The target was transcription elongation factor Spt5 from a Hadesarchaea archaeon.

Target sequence: MEEGRKKKPFLFALKTTVGQEVPTAALIMTRVRKLKLPVSAVLVPPGLRGYVFVEALGETEAEGRTVAEKAKGGIKHSRELLRTPLPLSEIENFLTPRSPVAGMEVGDIVDIVAGPFKGERARITRVDGEKEEVTVELLEATVPIPLTLSASWIKIAQKKAE

Starting binder: QPPHQTIIFLPDPESDDPNIFLVVIIEGSRVRVFRFDLETGEMILLDGGRYRFRDPEGRIREIELR

This is the structural model for those sequences.
Amino acid sequence: MEEGRKKKPFLFALKTTVGQEVPTAALIMTRVRKLKLPVSAVLVPPGLRGYVFVEALGETEAEGRTVAEKAKGGIKHSRELLRTPLPLSEIENFLTPRSPVAGMEVGDIVDIVAGPFKGERARITRVDGEKEEVTVELLEATVPIPLTLSASWIKIAQKKAE
Amino acid sequence: QPPHQTIIFLPDPESDDPNIFLVVIIEGSRVRVFRFDLETGEMILLDGGRYRFRDPEGRIREIELR
Repeated sequence: MEEGRKKKPFLFALKTTVGQEVPTAALIMTRVRKLKLPVSAVLVPPGLRGYVFVEALGETEAEGRTVAEKAKGGIKHSRELLRTPLPLSEIENFLTPRSPVAGMEVGDIVDIVAGPFKGERARITRVDGEKEEVTVELLEATVPIPLTLSASWIKIAQKKAE
Repeated sequence: QPPHQTIIFLPDPESDDPNIFLVVIIEGSRVRVFRFDLETGEMILLDGGRYRFRDPEGRIREIELR
């Protein structure tokens, strides 16, 4: 504490009205700029509806929280700020651009994790790196039915045999 | 479920105008950076180059556009 003159980043989750995440984040950033608050970023994560993340700088967590509370104040769709800051590890994957087809090969077995075939297993029959899509055939189908899906809808379950 | 997209609002280090800030959109391997003017509502796609921002640990990071 005596040597804690440097500000540290604290990442707080803020509840928002579902569907209002992006407009709320923009209004927070405007307020941050007008009030000159030490907020370094406002993030809208993928796949997590009704939340945005506010990165507030402070010498302590309590100071960081006070900054985030000021940043969200007076904004219609801004609701409660969750009490505990989030560790970087919970959002780090969202900050790194990654090709969704990297490492995917014809013959790989995948789990479908989104869309109408969620929960099914399939085999990759084609990879389109430019469109970031794969064509798969469901393993349990009695007739081979090709499906072209976004690569972000699948997850490698088993690499192809050699 | 909706596409996986991360949106990051950052201060624009090149501007003192509180209505101007950067919007970084990450979707798969694609990264787009816009300069946003809240007063007019305009977003201008920035072509190429490197854009610097501070991550949650306070480190300066760069995003290179292709």

All structures and effects on binding described here were computed, not measured.

The first step, P13E/E62A, was predicted to boost binding and became the incumbent. Neither position held a steady target contact before or after, so direct contacts did not explain the gain. Elsewhere, binder P3 gained a backbone hydrogen bond to target G47, and binder F53 settled against target L95.

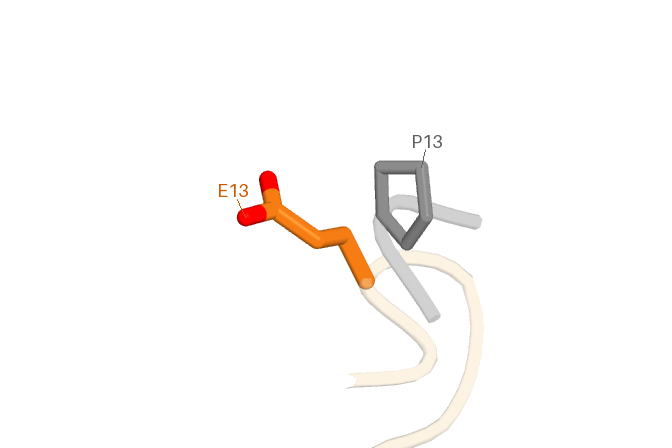
P13E is shown with no target residue close enough to draw; close-ups colour old side chains gray, new ones orange and target residues blue. Dashes in these pictures mark polar contacts in a single prediction; a bond that most other predictions lack is treated as absent in the text.

L10D/P11I/S29H was predicted to weaken binding. Binder L10, in the first strand, had rested on target A41, and binder P11 on target M29; their replacements only grazed the target. Binder H29 lay along target R98 to P100 but lacked serine's backbone bond to R98. Placing a charge beside nonpolar A41 may have been costly, though any of the substitutions could have contributed.

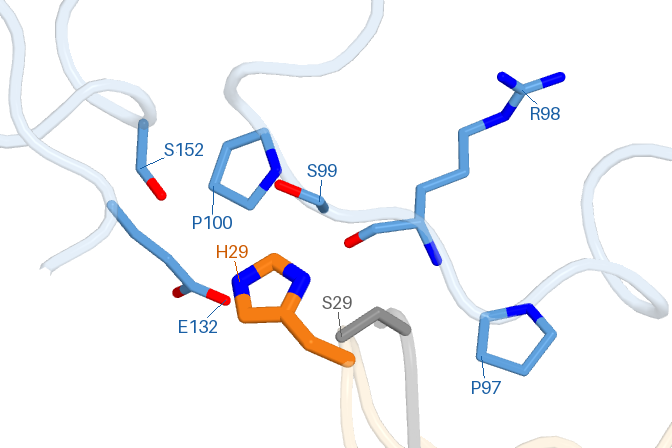
S29H is shown with target R98, S99, P100 and E132.

Predicted binding was essentially unchanged by I26L/E27K, in the binder's second strand. Isoleucine had touched target L95 and P97, whereas leucine kept only L95. Binder position 27 made no lasting contact with either charge.

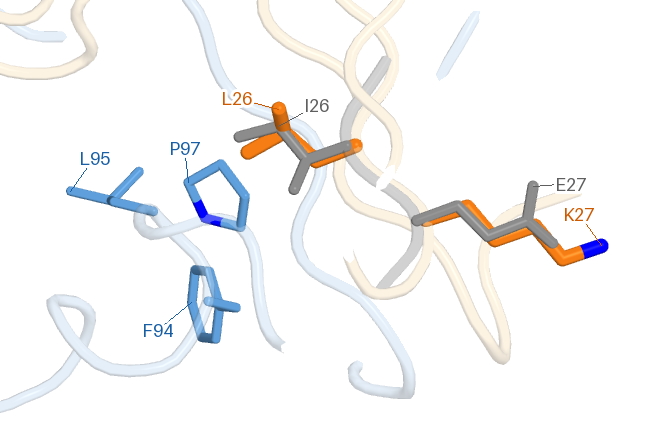
I26L/E27K is shown with target F94, L95 and P97.

The next step, T6V/V31I/I60R, was predicted to diminish binding. Binder T6, in the first strand, had both leaned on target F94 and hydrogen-bonded to its backbone. Valine, similar in size but without a hydroxyl, touched target P46 and F94 and lost that bond, a plausible cost. Binder I31 still met target P97, while binder R60 made no steady contact.

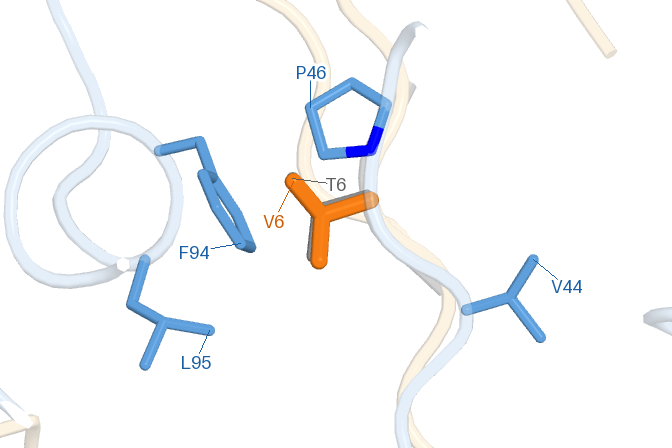
T6V is shown with target V44, P46, F94 and L95.

H4N/L38N/E64R was predicted to strengthen binding and became the incumbent. In a binder loop, L38 had only brushed target A26, L27 and T30; asparagine hydrogen-bonded to T30, its amide suiting that hydroxyl on an otherwise largely nonpolar stretch of helix. Binder position 4 loosened its contact with target S152, and position 64 stayed clear of the target. Binder R54 also gained a salt bridge to target E92, so the new hydrogen bond was only one possible cause.

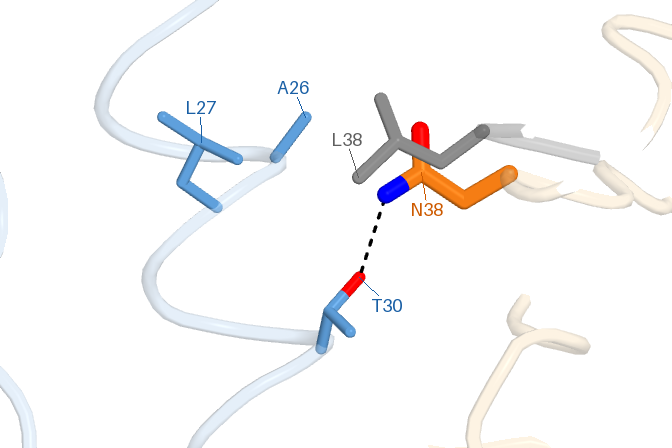
L38N is shown with target A26, L27 and T30.

With I20E/I26W, binding was predicted to weaken. Binder position 20 kept its bond to target R33, which used the binder's backbone. Binder W26 spread across target F94 to P97, but binder T6 lost its bond to F94. The bulky ring may have disturbed that neighbouring interaction.

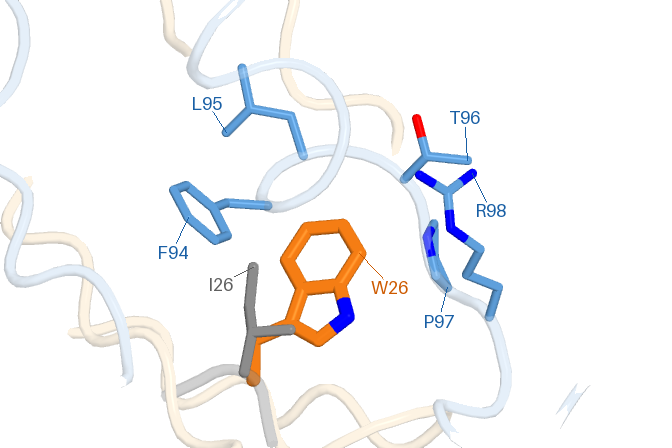
I26W is shown with target F94, L95, T96 and P97.

F21S/G58M left predicted binding about level. Binder F21, in the second strand, had covered target A26, M29 and T30, while serine merely skimmed M29 and R33. Binder loop position 58 remained marginal. The contacts did not explain why losing the ring cost so little.

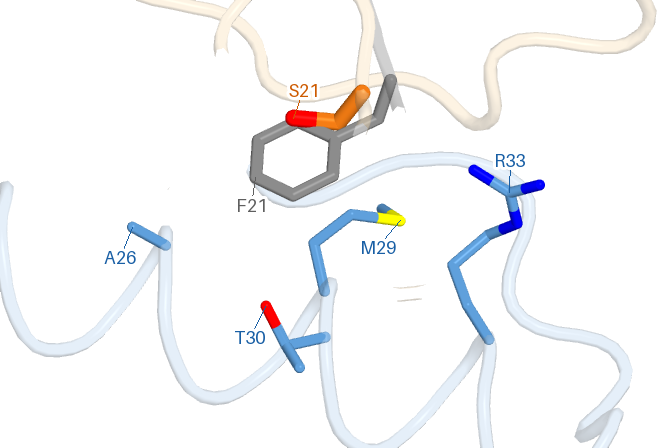
F21S is shown with target A26, M29, T30 and R33.

N38H/E57R also made little predicted difference. Binder H38 preserved the hydrogen bond to target T30 and added contact with A26 and L27, suggesting that another neutral polar side chain could serve here. Binder loop position 57 gave up its salt bridge to target K6 with no evident net penalty.

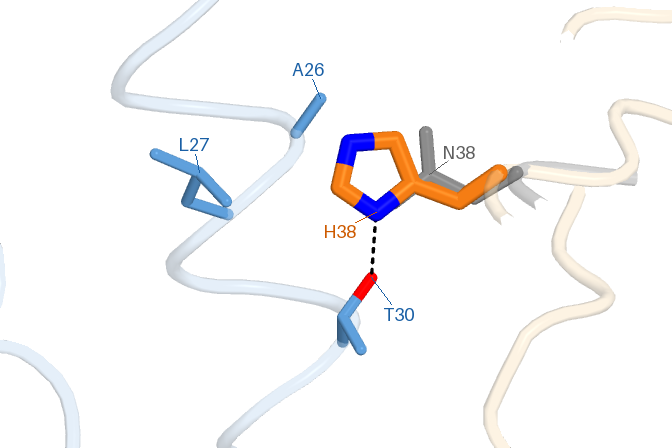
N38H is shown with target A26, L27 and T30.

Q5W/F9W was predicted to diminish binding sharply. Binder F9, in the first strand, had nestled among target A25, A26, M29 and V42 while pairing with the V42 backbone. Tryptophan kept all this and reached target V22 and V44, but the binder's D12 bond to target R33 and F21 contact with target T30 disappeared. The larger ring may have wedged the surfaces apart, although binder W5, still barely in contact, could not be excluded.

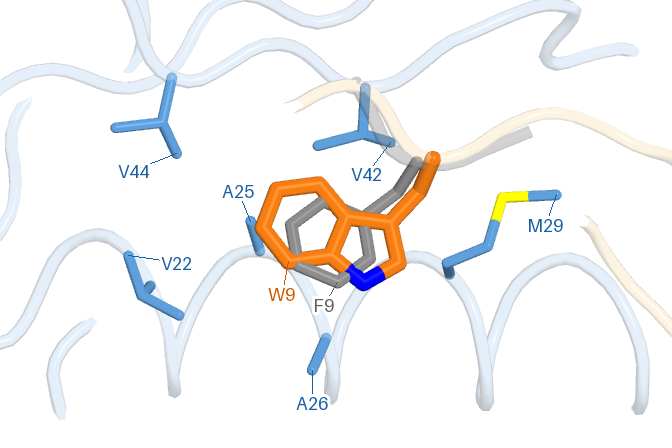
F9W is shown with target V22, A25, A26, M29, V42 and V44.

For F9Y/D12P/D17N, predicted binding held steady. Binder Y9 reproduced phenylalanine's contacts, suggesting room for a hydroxyl on a single ring. In the following binder loop, P12 rested against target R33 in place of a backbone bond, and N17 retained its own backbone bond to R33.

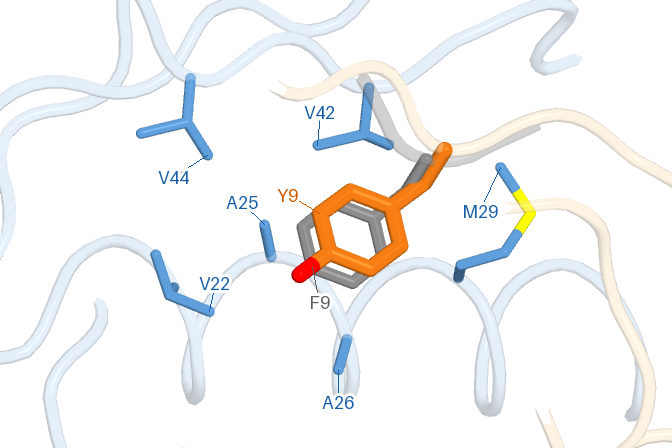
F9Y is shown with target V22, A25, A26, M29, V42 and V44.

L10I/D17L had no clear effect on predicted binding. Binder I10 stayed nonpolar but touched target A41 more lightly than leucine had. Binder L17 still bonded to target R33 through its backbone, which probably explained that position's tolerance of different side chains.

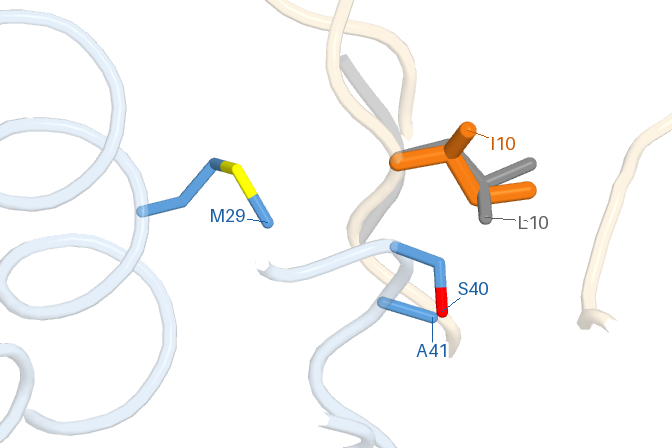
L10I is shown with target M29, S40 and A41.

The conservative pair D16E/I26V was predicted to leave binding much the same. Binder position 16 remained at the fringe of target R33. Binder V26 kept target P97 and released L95, the reverse of leucine, so a modest aliphatic side chain touching either seemed sufficient.

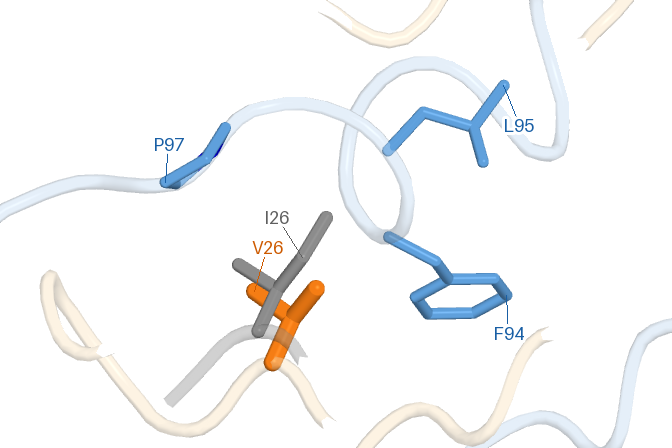
I26V is shown with target F94, L95 and P97.

T6H/G28M was predicted to weaken binding greatly. Binder H6 still hydrogen-bonded to the target F94 backbone and also met P46, so keeping that bond was no guarantee. Binder M28, in a loop, retained glycine's backbone pairing with target R98 and added contact with P100. Binder I26 lost target L95 and binder R54 lost target L88, hinting that added bulk at either substituted position had shifted the fit.

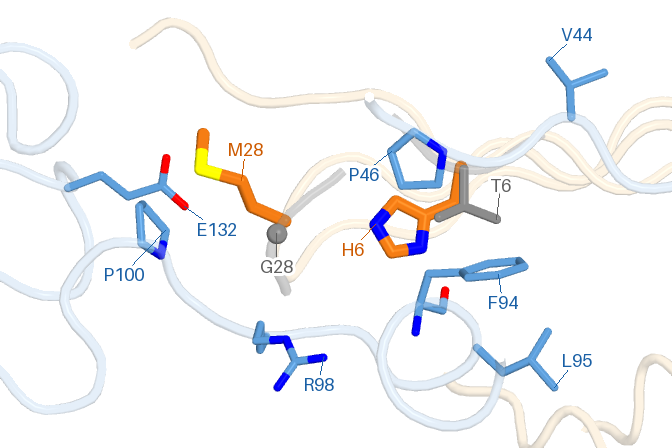
T6H/G28M is shown with target P46, F94, R98 and P100.

Binding was predicted to diminish with Q1I/T6L/N38E. Binder I1 gained contact with target E21 and V22. Binder L6 touched target L43, P46 and F94 but could not bond to the F94 backbone as threonine had, and binder E38 lost the hydrogen bond to target T30. Either polar loss might have outweighed the added nonpolar contact.

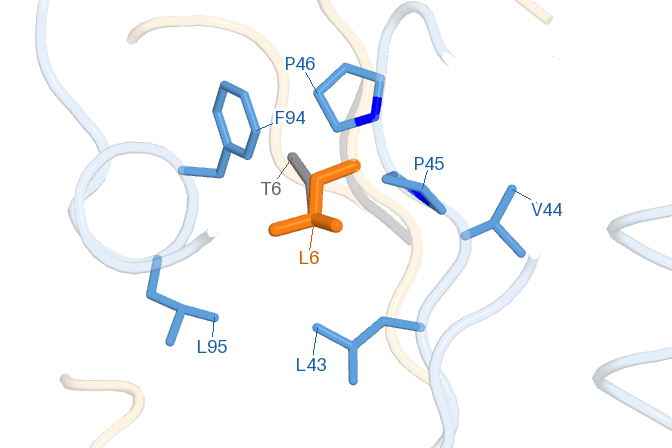
T6L is shown with target L43, P46 and F94.

G28D/R54F/G58K came out roughly neutral for predicted binding. Binder D28 kept the backbone pairing with target R98 and added a salt bridge to it, while binder S29 lost its bonds to target R98 and E132. Binder F54 still lay against target L88 and E92 but forfeited the salt bridge, and binder K58 stayed peripheral. Gains and losses may have cancelled.

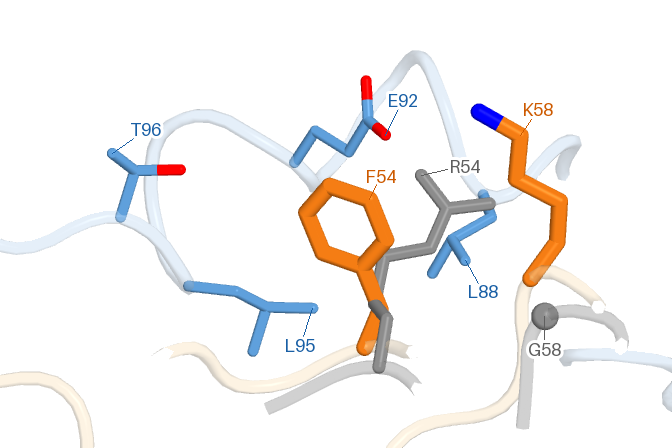
R54F/G58K is shown with target L88, E92 and L95.

T6F/P18E was predicted to weaken binding. Binder F6 stretched over target L43 to P46, F94 and L95, yet had no hydrogen bond to F94. Binder E18 preserved proline's loop contacts with target R33 and K34, which made position 6 the likelier cause.

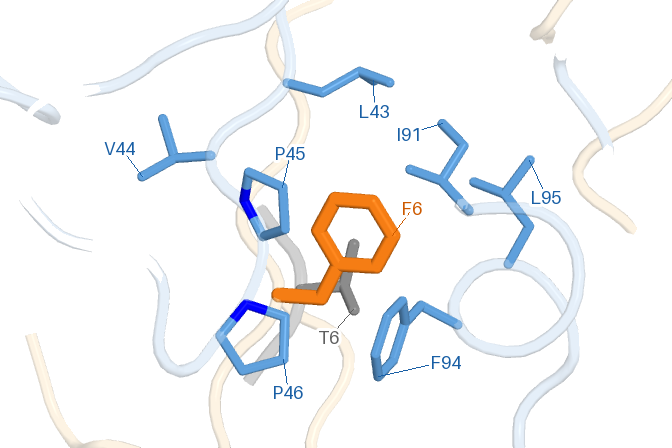
T6F is shown with target L43, V44, P45, P46, F94 and L95.

Q5E/T6F was likewise predicted to diminish binding. Binder position 5 still only grazed target V44 to P46, while binder F6 made the same broad contacts without threonine's bond. Every replacement of T6 had accompanied a loss, suggesting that this site needed small size and hydrogen bonding together, although none was tested alone.

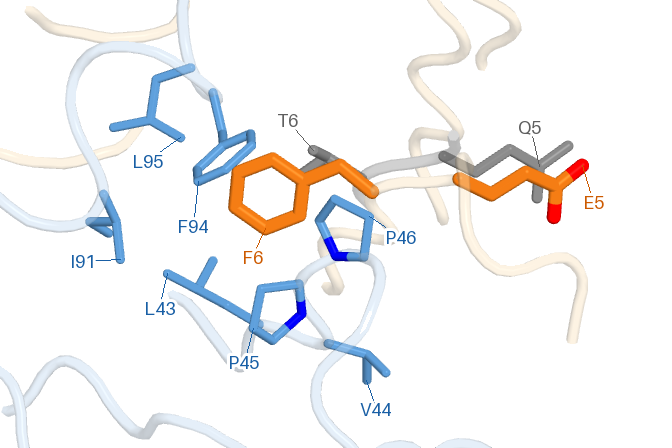
Q5E/T6F is shown with target P45, P46, F94 and L95.

L10F/D37N was predicted to boost binding and became the incumbent. Binder F10 rested on target A41, as leucine had, and binder position 37, in the third strand, remained without steady contact. A broad ring may have covered the small alanine better, consistent with the lighter contacts of isoleucine and aspartate, but the contact partners were unchanged and neither substitution was isolated.

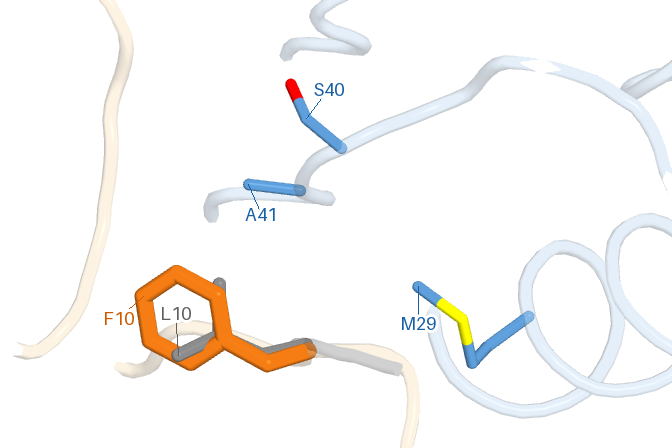
L10F is shown with target M29, S40 and A41.

This incumbent was the best design overall. It carried P13E/E62A, H4N/L38N/E64R and L10F/D37N, and was predicted to bind far more strongly than the start, with a confidently modelled interface.

Final binder: QPPNQTIIFFPDEESDDPNIFLVVIIEGSRVRVFRFNNETGEMILLDGGRYRFRDPEGRIRAIRLR

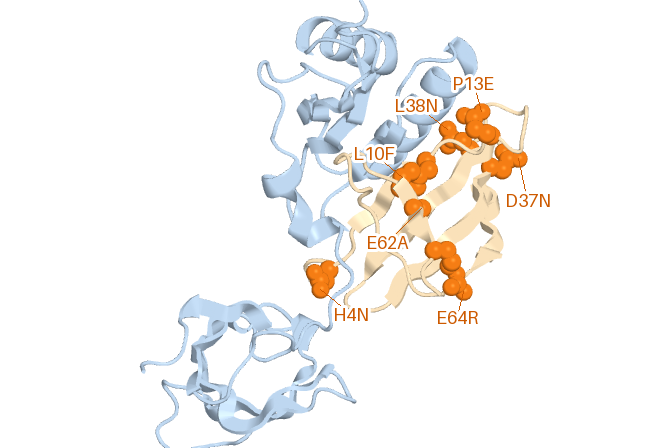
The final complex is shown with the target pale blue, the binder pale orange and side chains that differ from the start as orange spheres.

Taken together, the predictions favored a binder whose first strand paired with the target's, through backbone bonds from binder I7 to target V44 and binder F9 to target V42. Along that binder strand, they favored threonine at position 6 against target F94, phenylalanine or tyrosine at 9 against the target's A25, A26 and M29 helix face, and a nonpolar residue at 10 over target A41, with phenylalanine in the best design. Elsewhere on the binder, they favored a modest aliphatic residue at 26 near target L95 and P97, and asparagine or histidine at 38 to bond with target T30. Target R33 and R98 were held largely by binder backbone, and binder positions such as 17 accepted varied side chains.

The changes to avoid, with the caution that each came alongside others, were replacing binder T6, introducing tryptophan at 9 or 26, and placing an acid at 10 or 38. Larger side chains often touched more of this target while predicted binding fell, so the predictions favored a close fit with preserved hydrogen bonds over added bulk.